The target is a ribbon-helix-helix domain-containing protein from Ignavibacteriota, possibly a single domain of it: MIKKIITTVLDPEVKDKLYKYSQENYIPAGKIVANSINEFNNSIKTNRDYKLKFNDFDRIKTETFNCSITEDLFKIVVELSTNLGISKRLLLREIITDFVTQKL

The starting binder is a 123-residue nanobody: QVQLQESGGGLVQPGGSLRLSCAASGDLSIYKVVGWYRQAPGHQRELVAVKLGGSLSGYTESVKGRFTISRDNARKMVYLQMNSLKPEDTAVYYCNAANKLDDSGRPGPDSYWGQGTQVTVSS

The two are predicted to dock like this:
């Protein structure tokens, strides 16, 4: 199986909520992230006005977050990053943050 | 090499609305990112809203649900609709066109700024 490690930063409370959800539901963190990427990618294709919240960088400390995703998902992240004009790290931060805060 | 000119600012009561416009001197469609930023006295310039590509909008938390960014490449315009205005929205608002955002959500080195338009919300 070919996996890629992705790295981004998350607000500590988002990271904690992600891992708590992972533990309580027996879902690996990488699967939660994979679901967030797939949902975002599908939304972009079908919704012209999908909204993300960007955190102001004057706010609280962020923490490094790593997980494994499939190579196919990694290629999707690269393509989205390029087409949208934002870095992979920022894109992943916003996708994961939105998913954790809105769906979990 | 695009010049941006903001307009539509002014004085408004709390709860009011304003629509900011940003006119570009050239082809706006070559910029993947357009955005609105604001700076209040004694504060650093902060992100308000961005439009990424053709389909994705991003907003700072304090304006979510109240502000809407749009772009019209045919008219070479970027807009910011501001509803339910609050005194803390008082600032100079700047338009930006960029090829990409960095990891901090700030425009990259090939970005262009307007001169700003003042928005004042007071009772």
């Amino acid at each position: 199986m070919i996996k890629k490690i992705i790295t981004t930063v998350l607000d500590p409370e988002v990271k904690d909520k992600l891992y708590k959800y992972s533990q309580e539901n027996y879902i690996p963190a990488g699967k939660i992230v994979a679901n967030s990427i797939n949902e975002f990618n599908n939304s972009i294709k079908t919704n012209r006005d999908y909204k993300l919240k960007f955190n102001d960088f004057d706010r609280i400390k962020t923490e490094t977050f790593n997980c494994s995703i499939t190579e196919d998902l990694f290629k999707i992240v690269v393509e989205l990053s390029t087409n949208l004009g934002i870095s992979k790290r920022l894109l992943l931060r916003e996708i994961i943050t939105d998913f954790v805060t809105q769906k979990l | 090499q695009v010049q941006l000119q903001e307009s539509g600012g002014g004085l408004v009561q709390p709860g009011g609305s304003l629509r900011l416009s940003c006119a570009a001197s050239g082809d706006l469609s070559i910029y993947k990112v357009v955005g609105w930023y604001r700076q209040a006295p004694g504060h650093q310039r902060e992100l308000v809203a961005v439009k990424l590509g053709g389909s994705l909008s991003g907003y700072t938390e304090s304006v979510k649900g109240r502000f809407t960014i749009s772009r019209d490449n045919a008219r070479k315009m970027v807009y910011l609709q501001m509803n339910s205005l609050k005194p803390e929205d008082t600032a100079v608002y700047y338009c930006n066109a960029a090829n990409k955002l960095d990891d901090s959500g700030r425009p990259g080195p090939d970005s262009y700024w307007g001169q700003g338009t003042q928005v004042t919300v007071s009772s």

Numbering is sequential along each chain, with no antibody scheme applied. At the start, the binder's CDR2 makes backbone hydrogen bonds with target Tyr50, Leu52 and Phe54, in and beside a short strand. It also meets target Phe40, Leu84 and Ile86, while CDR3 lies against the target loop from Gly85 to Ser87.

Every structure and binding change here is computed, and none is measured experimentally. Each candidate is built from and compared with the reference, the best design up to that point.

## Candidate 1: K32Y and G58L

With K32Y in CDR1 and G58L in CDR2, predicted affinity is far lower. In the reference, binder Lys32 rests against target Gly85, and binder Gly58 grazes target Leu52 and Phe54. The candidate cannot be placed reliably, so its contacts are unknown. A leucine might crowd the target strand, but the edits cannot be judged separately.

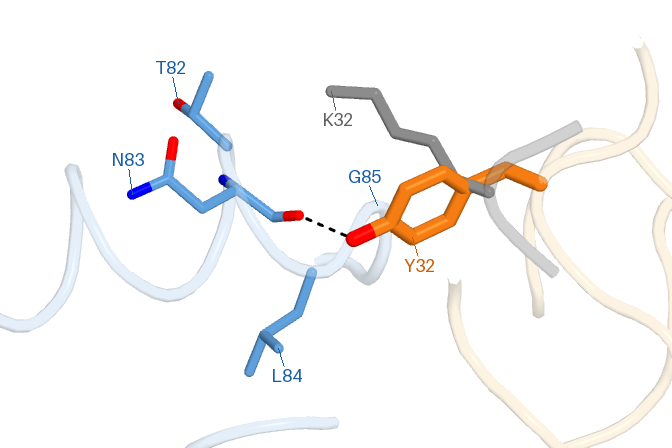
K32Y near target Thr82, Asn83, Leu84 and Gly85, with the old side chain gray, the new one orange and target residues blue. Here and below, any dashes link polar atoms that lie close in one sampled model; the text counts only contacts that most of the models share.

## Candidate 2: L56F and K100G

Pairing L56F in CDR2 with K100G in CDR3 leaves predicted affinity about the same. Binder Phe56 keeps the leucine's contacts with target Phe40, Tyr50 and Leu84, exchanging Leu52 for Ile44. Binder Gly100 only brushes target Gly85, where the lysine lay, and the CDR2 backbone bonds rearrange. The hydrophobic patch seems to accept a ring, though the edits could offset each other. Neither is kept.

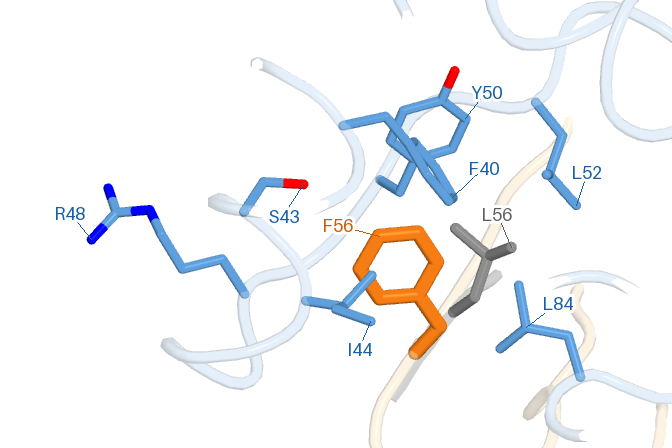
L56F among target Phe40, Ile44, Tyr50, Leu52 and Leu84.

## Candidate 3: L101I

L101I, in CDR3, is predicted to boost binding. Like the leucine, binder Ile101 makes a backbone hydrogen bond with target Gly85 and touches Ile86, but it also reaches target Phe54. Branching closer to the backbone may fit this nonpolar surface better. Although binder Lys32 leaves target Gly85 and binder Asp103 no longer lies snugly against target Arg89, this becomes the reference.

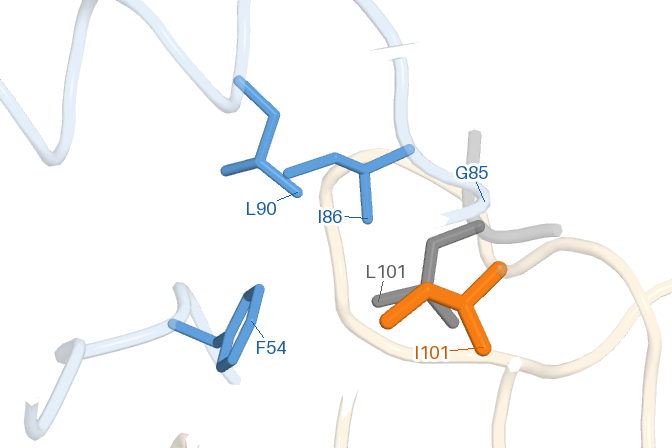
L101I beside target Phe54, Gly85, Ile86 and Leu90.

## Candidate 4: S57T

After S57T in CDR2, predicted affinity is essentially unchanged. Binder Thr57 retains the backbone bonds to target Tyr50 and Leu52, trading the serine's hydrogen bond with target Asp49 for one to the Tyr50 backbone. Binder Lys51 loses its salt bridge to Asp49, and binder Leu56 leaves target Phe40 and Leu84. The preserved backbone pairing may be what matters here. Serine stays.

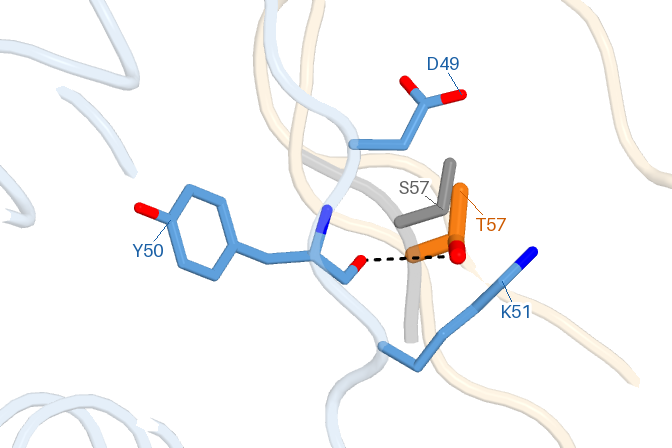
S57T next to target Asp49, Tyr50 and Lys51.

## Candidate 5: G58E

The G58E candidate is expected to be a much weaker binder. Binder Gly58 sits just within reach of target Leu52 and Phe54, and with glutamate no dependable pose emerges. There is probably little room for a side chain against this strand, and a charge would be poorly matched to those nonpolar neighbors.

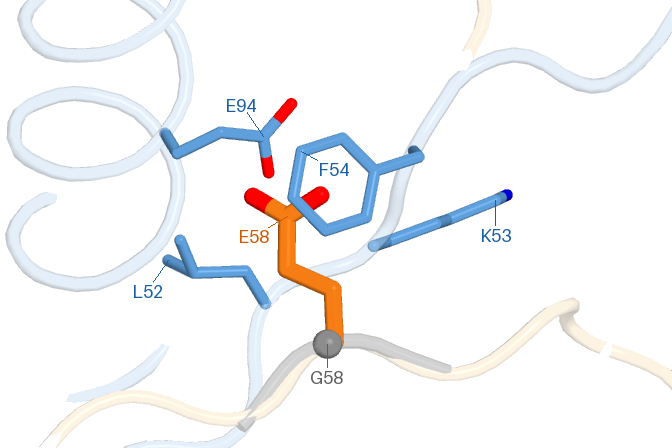
G58E laid onto the reference pose, near target Leu52, Lys53, Phe54 and Glu94.

## Candidate 6: I101R

I101R sharply lowers predicted affinity. Binder Arg101 keeps the backbone bond with target Gly85 but gives up the isoleucine's contacts with target Phe54 and Ile86. The backbone bond alone appears insufficient, and a long, charged side chain is a poor substitute for a compact hydrophobic one.

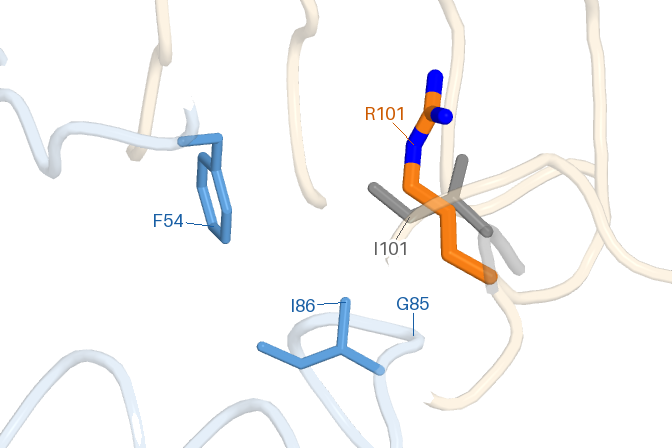
I101R by target Phe54, Gly85 and Ile86.

## Candidate 7: I101Q and S104G

Carrying I101Q and S104G in CDR3, this candidate is predicted to bind more weakly. Binder Gln101 holds on to target Gly85 and Ile86 but loses Phe54. Binder Ser104 had no consistent partner, and the glycine only skims target Arg59, while binder Lys32 returns to target Gly85. Reduced hydrophobic contact at 101 would fit the arginine result, though S104G may contribute.

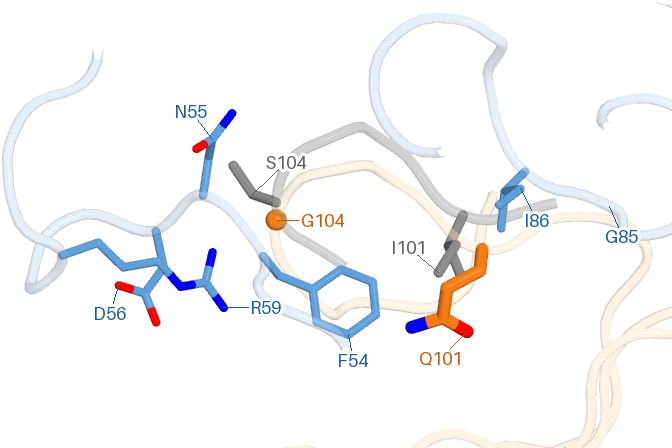
I101Q and S104G with target Phe54, Arg59, Gly85 and Ile86.

## Candidate 8: G58A and D103S

Together, G58A and D103S are predicted to diminish binding greatly. Binder Ala58 presses against target Leu52 and Phe54, which the glycine hardly reached. Binder Asp103 had a hydrogen bond to target Ser87 and a salt bridge to Arg89; serine loses both and makes only glancing contacts. Crowding at the strand, the lost charge pair, or both could be responsible.

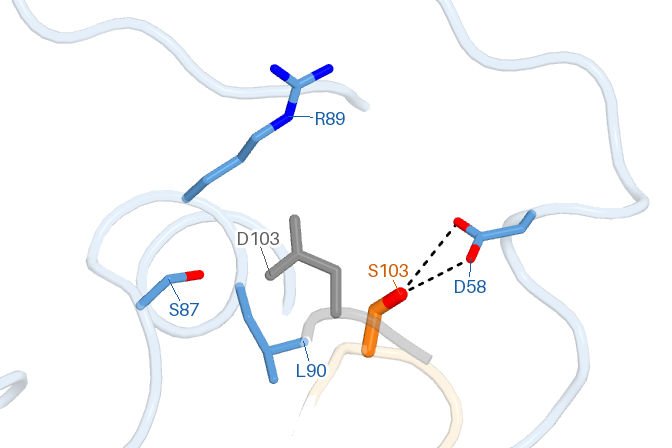
D103S near target Asp58, Ser87, Arg89 and Leu90.

## Candidate 9: Y59D and G108P

Predicted affinity is higher with Y59D in CDR2 and G108P in CDR3. Binder Tyr59 made a backbone bond with target Leu52, whereas Asp59 makes one with Phe54 and lies against Lys53. An acid plausibly suits a stretch bearing target Lys51 and Lys53. Binder position 108 has no lasting target contact before or after, though proline may stiffen the loop. The credit cannot be divided, and both edits enter the reference.

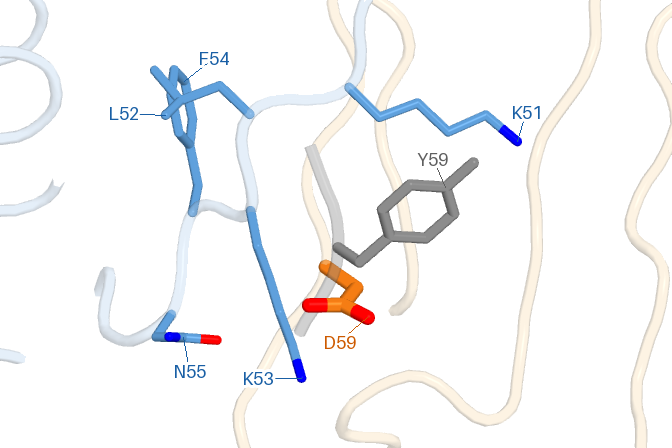
Y59D along target Lys51, Leu52, Lys53, Phe54 and Asn55.

## Candidate 10: L52D

With L52D in CDR2, the nanobody is predicted to bind far more weakly. Binder Leu52 spans target Phe54, Leu84 and Ile86, and the aspartate retains only Leu84. Binder Asp59 also leaves target Lys53. A new bond from binder Ser55 to the target Arg48 backbone apparently cannot repay the cost of putting a charge in a hydrophobic cluster.

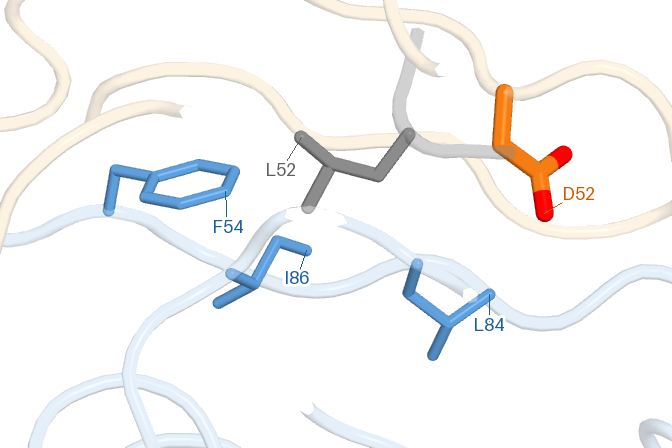
L52D facing target Phe54, Leu84 and Ile86.

## Candidate 11: S55I and S104Y

S55I in CDR2 and S104Y in CDR3 make little difference to predicted affinity. Binder Ile55 meets target Ile44, giving up the serine's contact with Arg48 and backbone bond with Tyr50. Binder Tyr104 settles against target Phe57, which the serine scarcely met, while binder Asp59 leaves target Lys53. The added hydrophobic contacts may simply balance these losses. The reference stands.

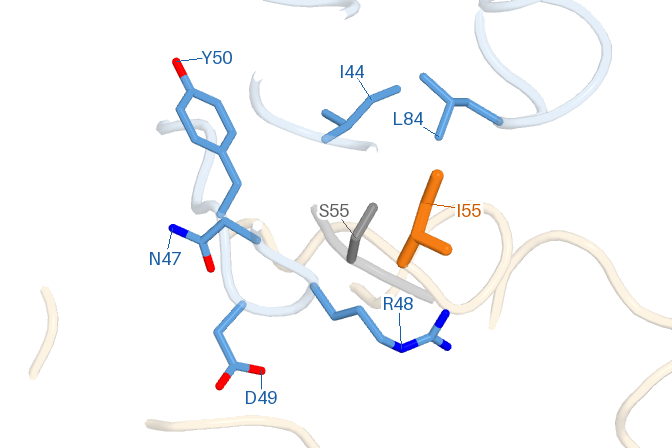
S55I near target Ile44, Arg48, Asp49 and Tyr50.

## Candidate 12: S55D

S55D yields what is expected to be a stronger binder. Binder Asp55 drops the serine's contacts with target Arg48 and Tyr50 and finds no steady partner, so the benefit seems indirect. Binder Gly53 gains a backbone bond with target Leu84, binder Glu61 gains one with target Phe54, and binder Leu56 reaches target Ile44, although binder Asp59 leaves target Lys53. CDR2 may be seating itself better. This is the new reference.

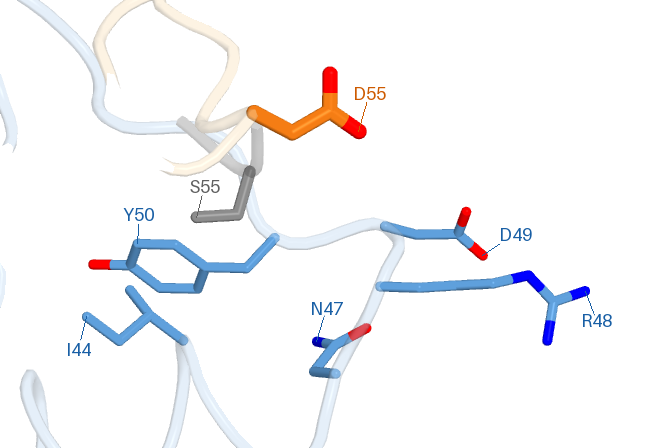
S55D near target Ile44, Asn47, Arg48, Asp49 and Tyr50.

## Candidate 13: G54H

G54H, in CDR2, lowers predicted affinity. Binder Gly54 grazes target Asn83, while the histidine has no regular target contact. The backbone bonds from binder Gly53 and Glu61 disappear, and contacts form with target Asp49 and Tyr50 instead. Glycine can adopt backbone angles that strain other residues, so it may be needed for the shape of this turn.

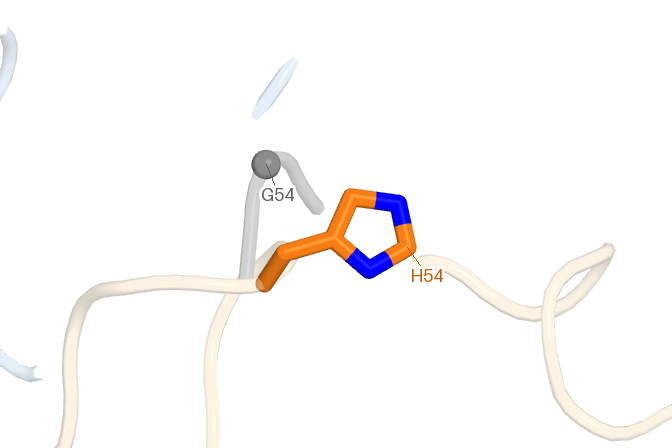
G54H, with no target residue close enough to be drawn.

## Candidate 14: L56D

Predicted affinity falls steeply with L56D. In the reference, binder Leu56 nestles among target Phe40, Ile44, Tyr50, Leu52 and Leu84; with aspartate, no trustworthy complex is obtained. Burying a carboxylate there would be costly. Since the candidate with phenylalanine here held level, the requirement seems to be hydrophobic bulk more than one exact shape.

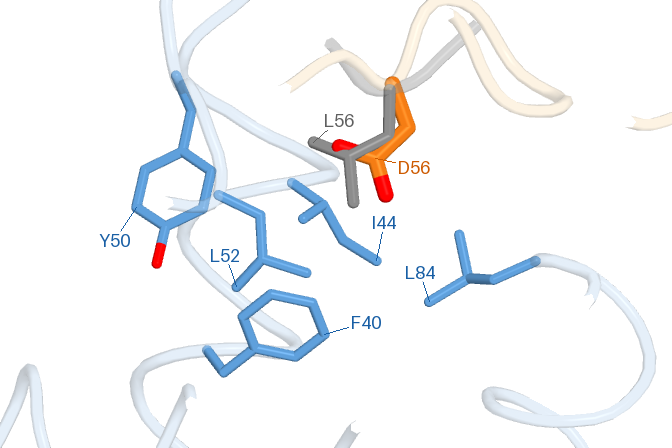
L56D laid onto the reference pose, among target Phe40, Ile44, Tyr50, Leu52 and Leu84.

## Candidate 15: G53R

G53R, also in CDR2, is predicted to diminish binding. The glycine's backbone bond with target Leu84 gives way to faint contact with Asn83 and Leu84. Binder Asp59 loses a salt bridge to target Lys51 and a backbone bond with target Leu52, and binder Phe67 loses its backbone's bond to that lysine. Binder Lys32 regains target Gly85, but the new side chain probably keeps the loop from approaching closely.

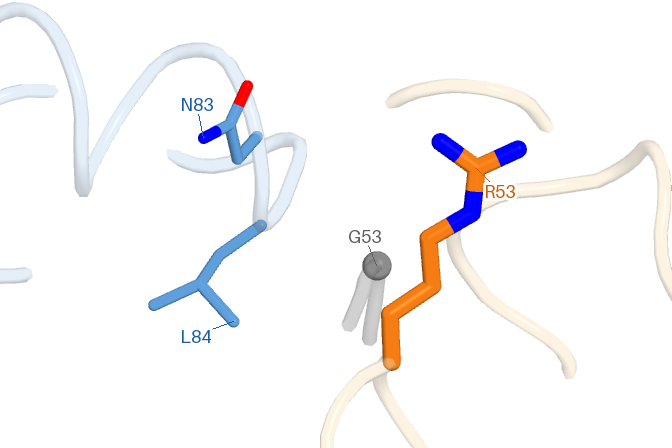
G53R beside target Asn83 and Leu84.

## Candidate 16: S104T

Predicted affinity holds about level with S104T. Serine and threonine alike make only marginal contact with target Phe57, so this binder position appears peripheral, with little for an extra methyl group to do. The edit is not carried forward.

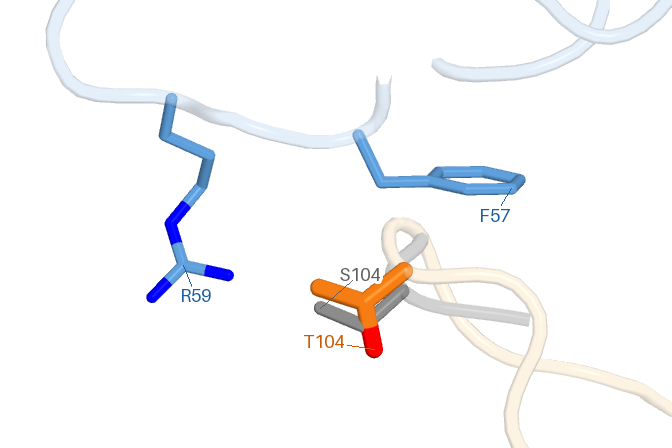
S104T near target Phe57 and Arg59.

## Candidate 17: G53L

G53L is expected to make a far weaker binder. Like the arginine, binder Leu53 loses the backbone bond with target Leu84 and merely brushes Asn83 and Leu84. Binder Glu61 and Phe67 lose their bonds to the target, and binder Leu47 leaves target Phe57. With both a charged and a nonpolar replacement faring poorly, bulk or backbone geometry is the likely problem. The contacts do not show why leucine costs more.

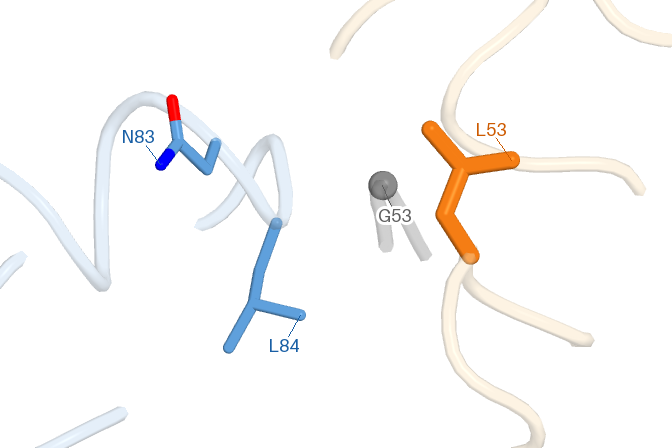
G53L beside target Asn83 and Leu84.

## The resulting design

The best design is candidate 12, which carries S55D, Y59D, L101I and G108P. Its interface is modelled with confidence, and it is predicted to bind much more tightly than the starting nanobody.

Its sequence is: QVQLQESGGGLVQPGGSLRLSCAASGDLSIYKVVGWYRQAPGHQRELVAVKLGGDLSGDTESVKGRFTISRDNARKMVYLQMNSLKPEDTAVYYCNAANKIDDSGRPPPDSYWGQGTQVTVSS

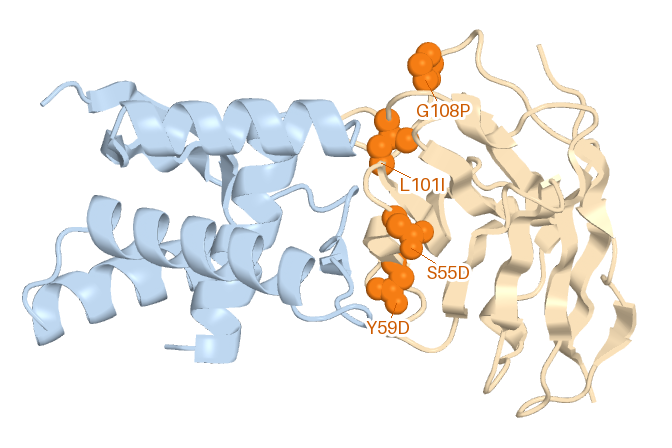
The whole final complex, with the target pale blue, the binder pale orange and side chains that differ from the start as orange spheres.

## What the predictions favor

The predictions favor hydrophobic side chains at binder positions 52, 56 and 101. In the final complex, binder Leu56 fills the patch formed by target Phe40, Ile44, Tyr50, Leu52 and Leu84, binder Leu52 covers target Leu84 and Ile86, and binder Ile101 meets target Ile86. Isoleucine is the best residue tried at 101, and a charged replacement at any of these positions sharply lowers predicted affinity.

Backbone pairing supplies much of the rest: binder Ser57, Asp59 and Glu61 with the target's Leu52 to Phe54 strand, binder Gly53 with target Leu84, and binder Ile101 with target Gly85. Glycine is favored at binder 53 and 54, probably to preserve this fit. It is also the safest choice at 58, although only the glutamate replacement was tried alone.

Aspartate is favored at binder 55, apparently through its effect on the loop. Binder Asp59, which pairs with target Lys51, and binder Asp103, which bonds to target Ser87, are worth keeping, though neither position was edited alone. Binder position 104 looks tolerant. The edits to avoid are those that put charge into the hydrophobic contacts or bulk onto the CDR2 glycines.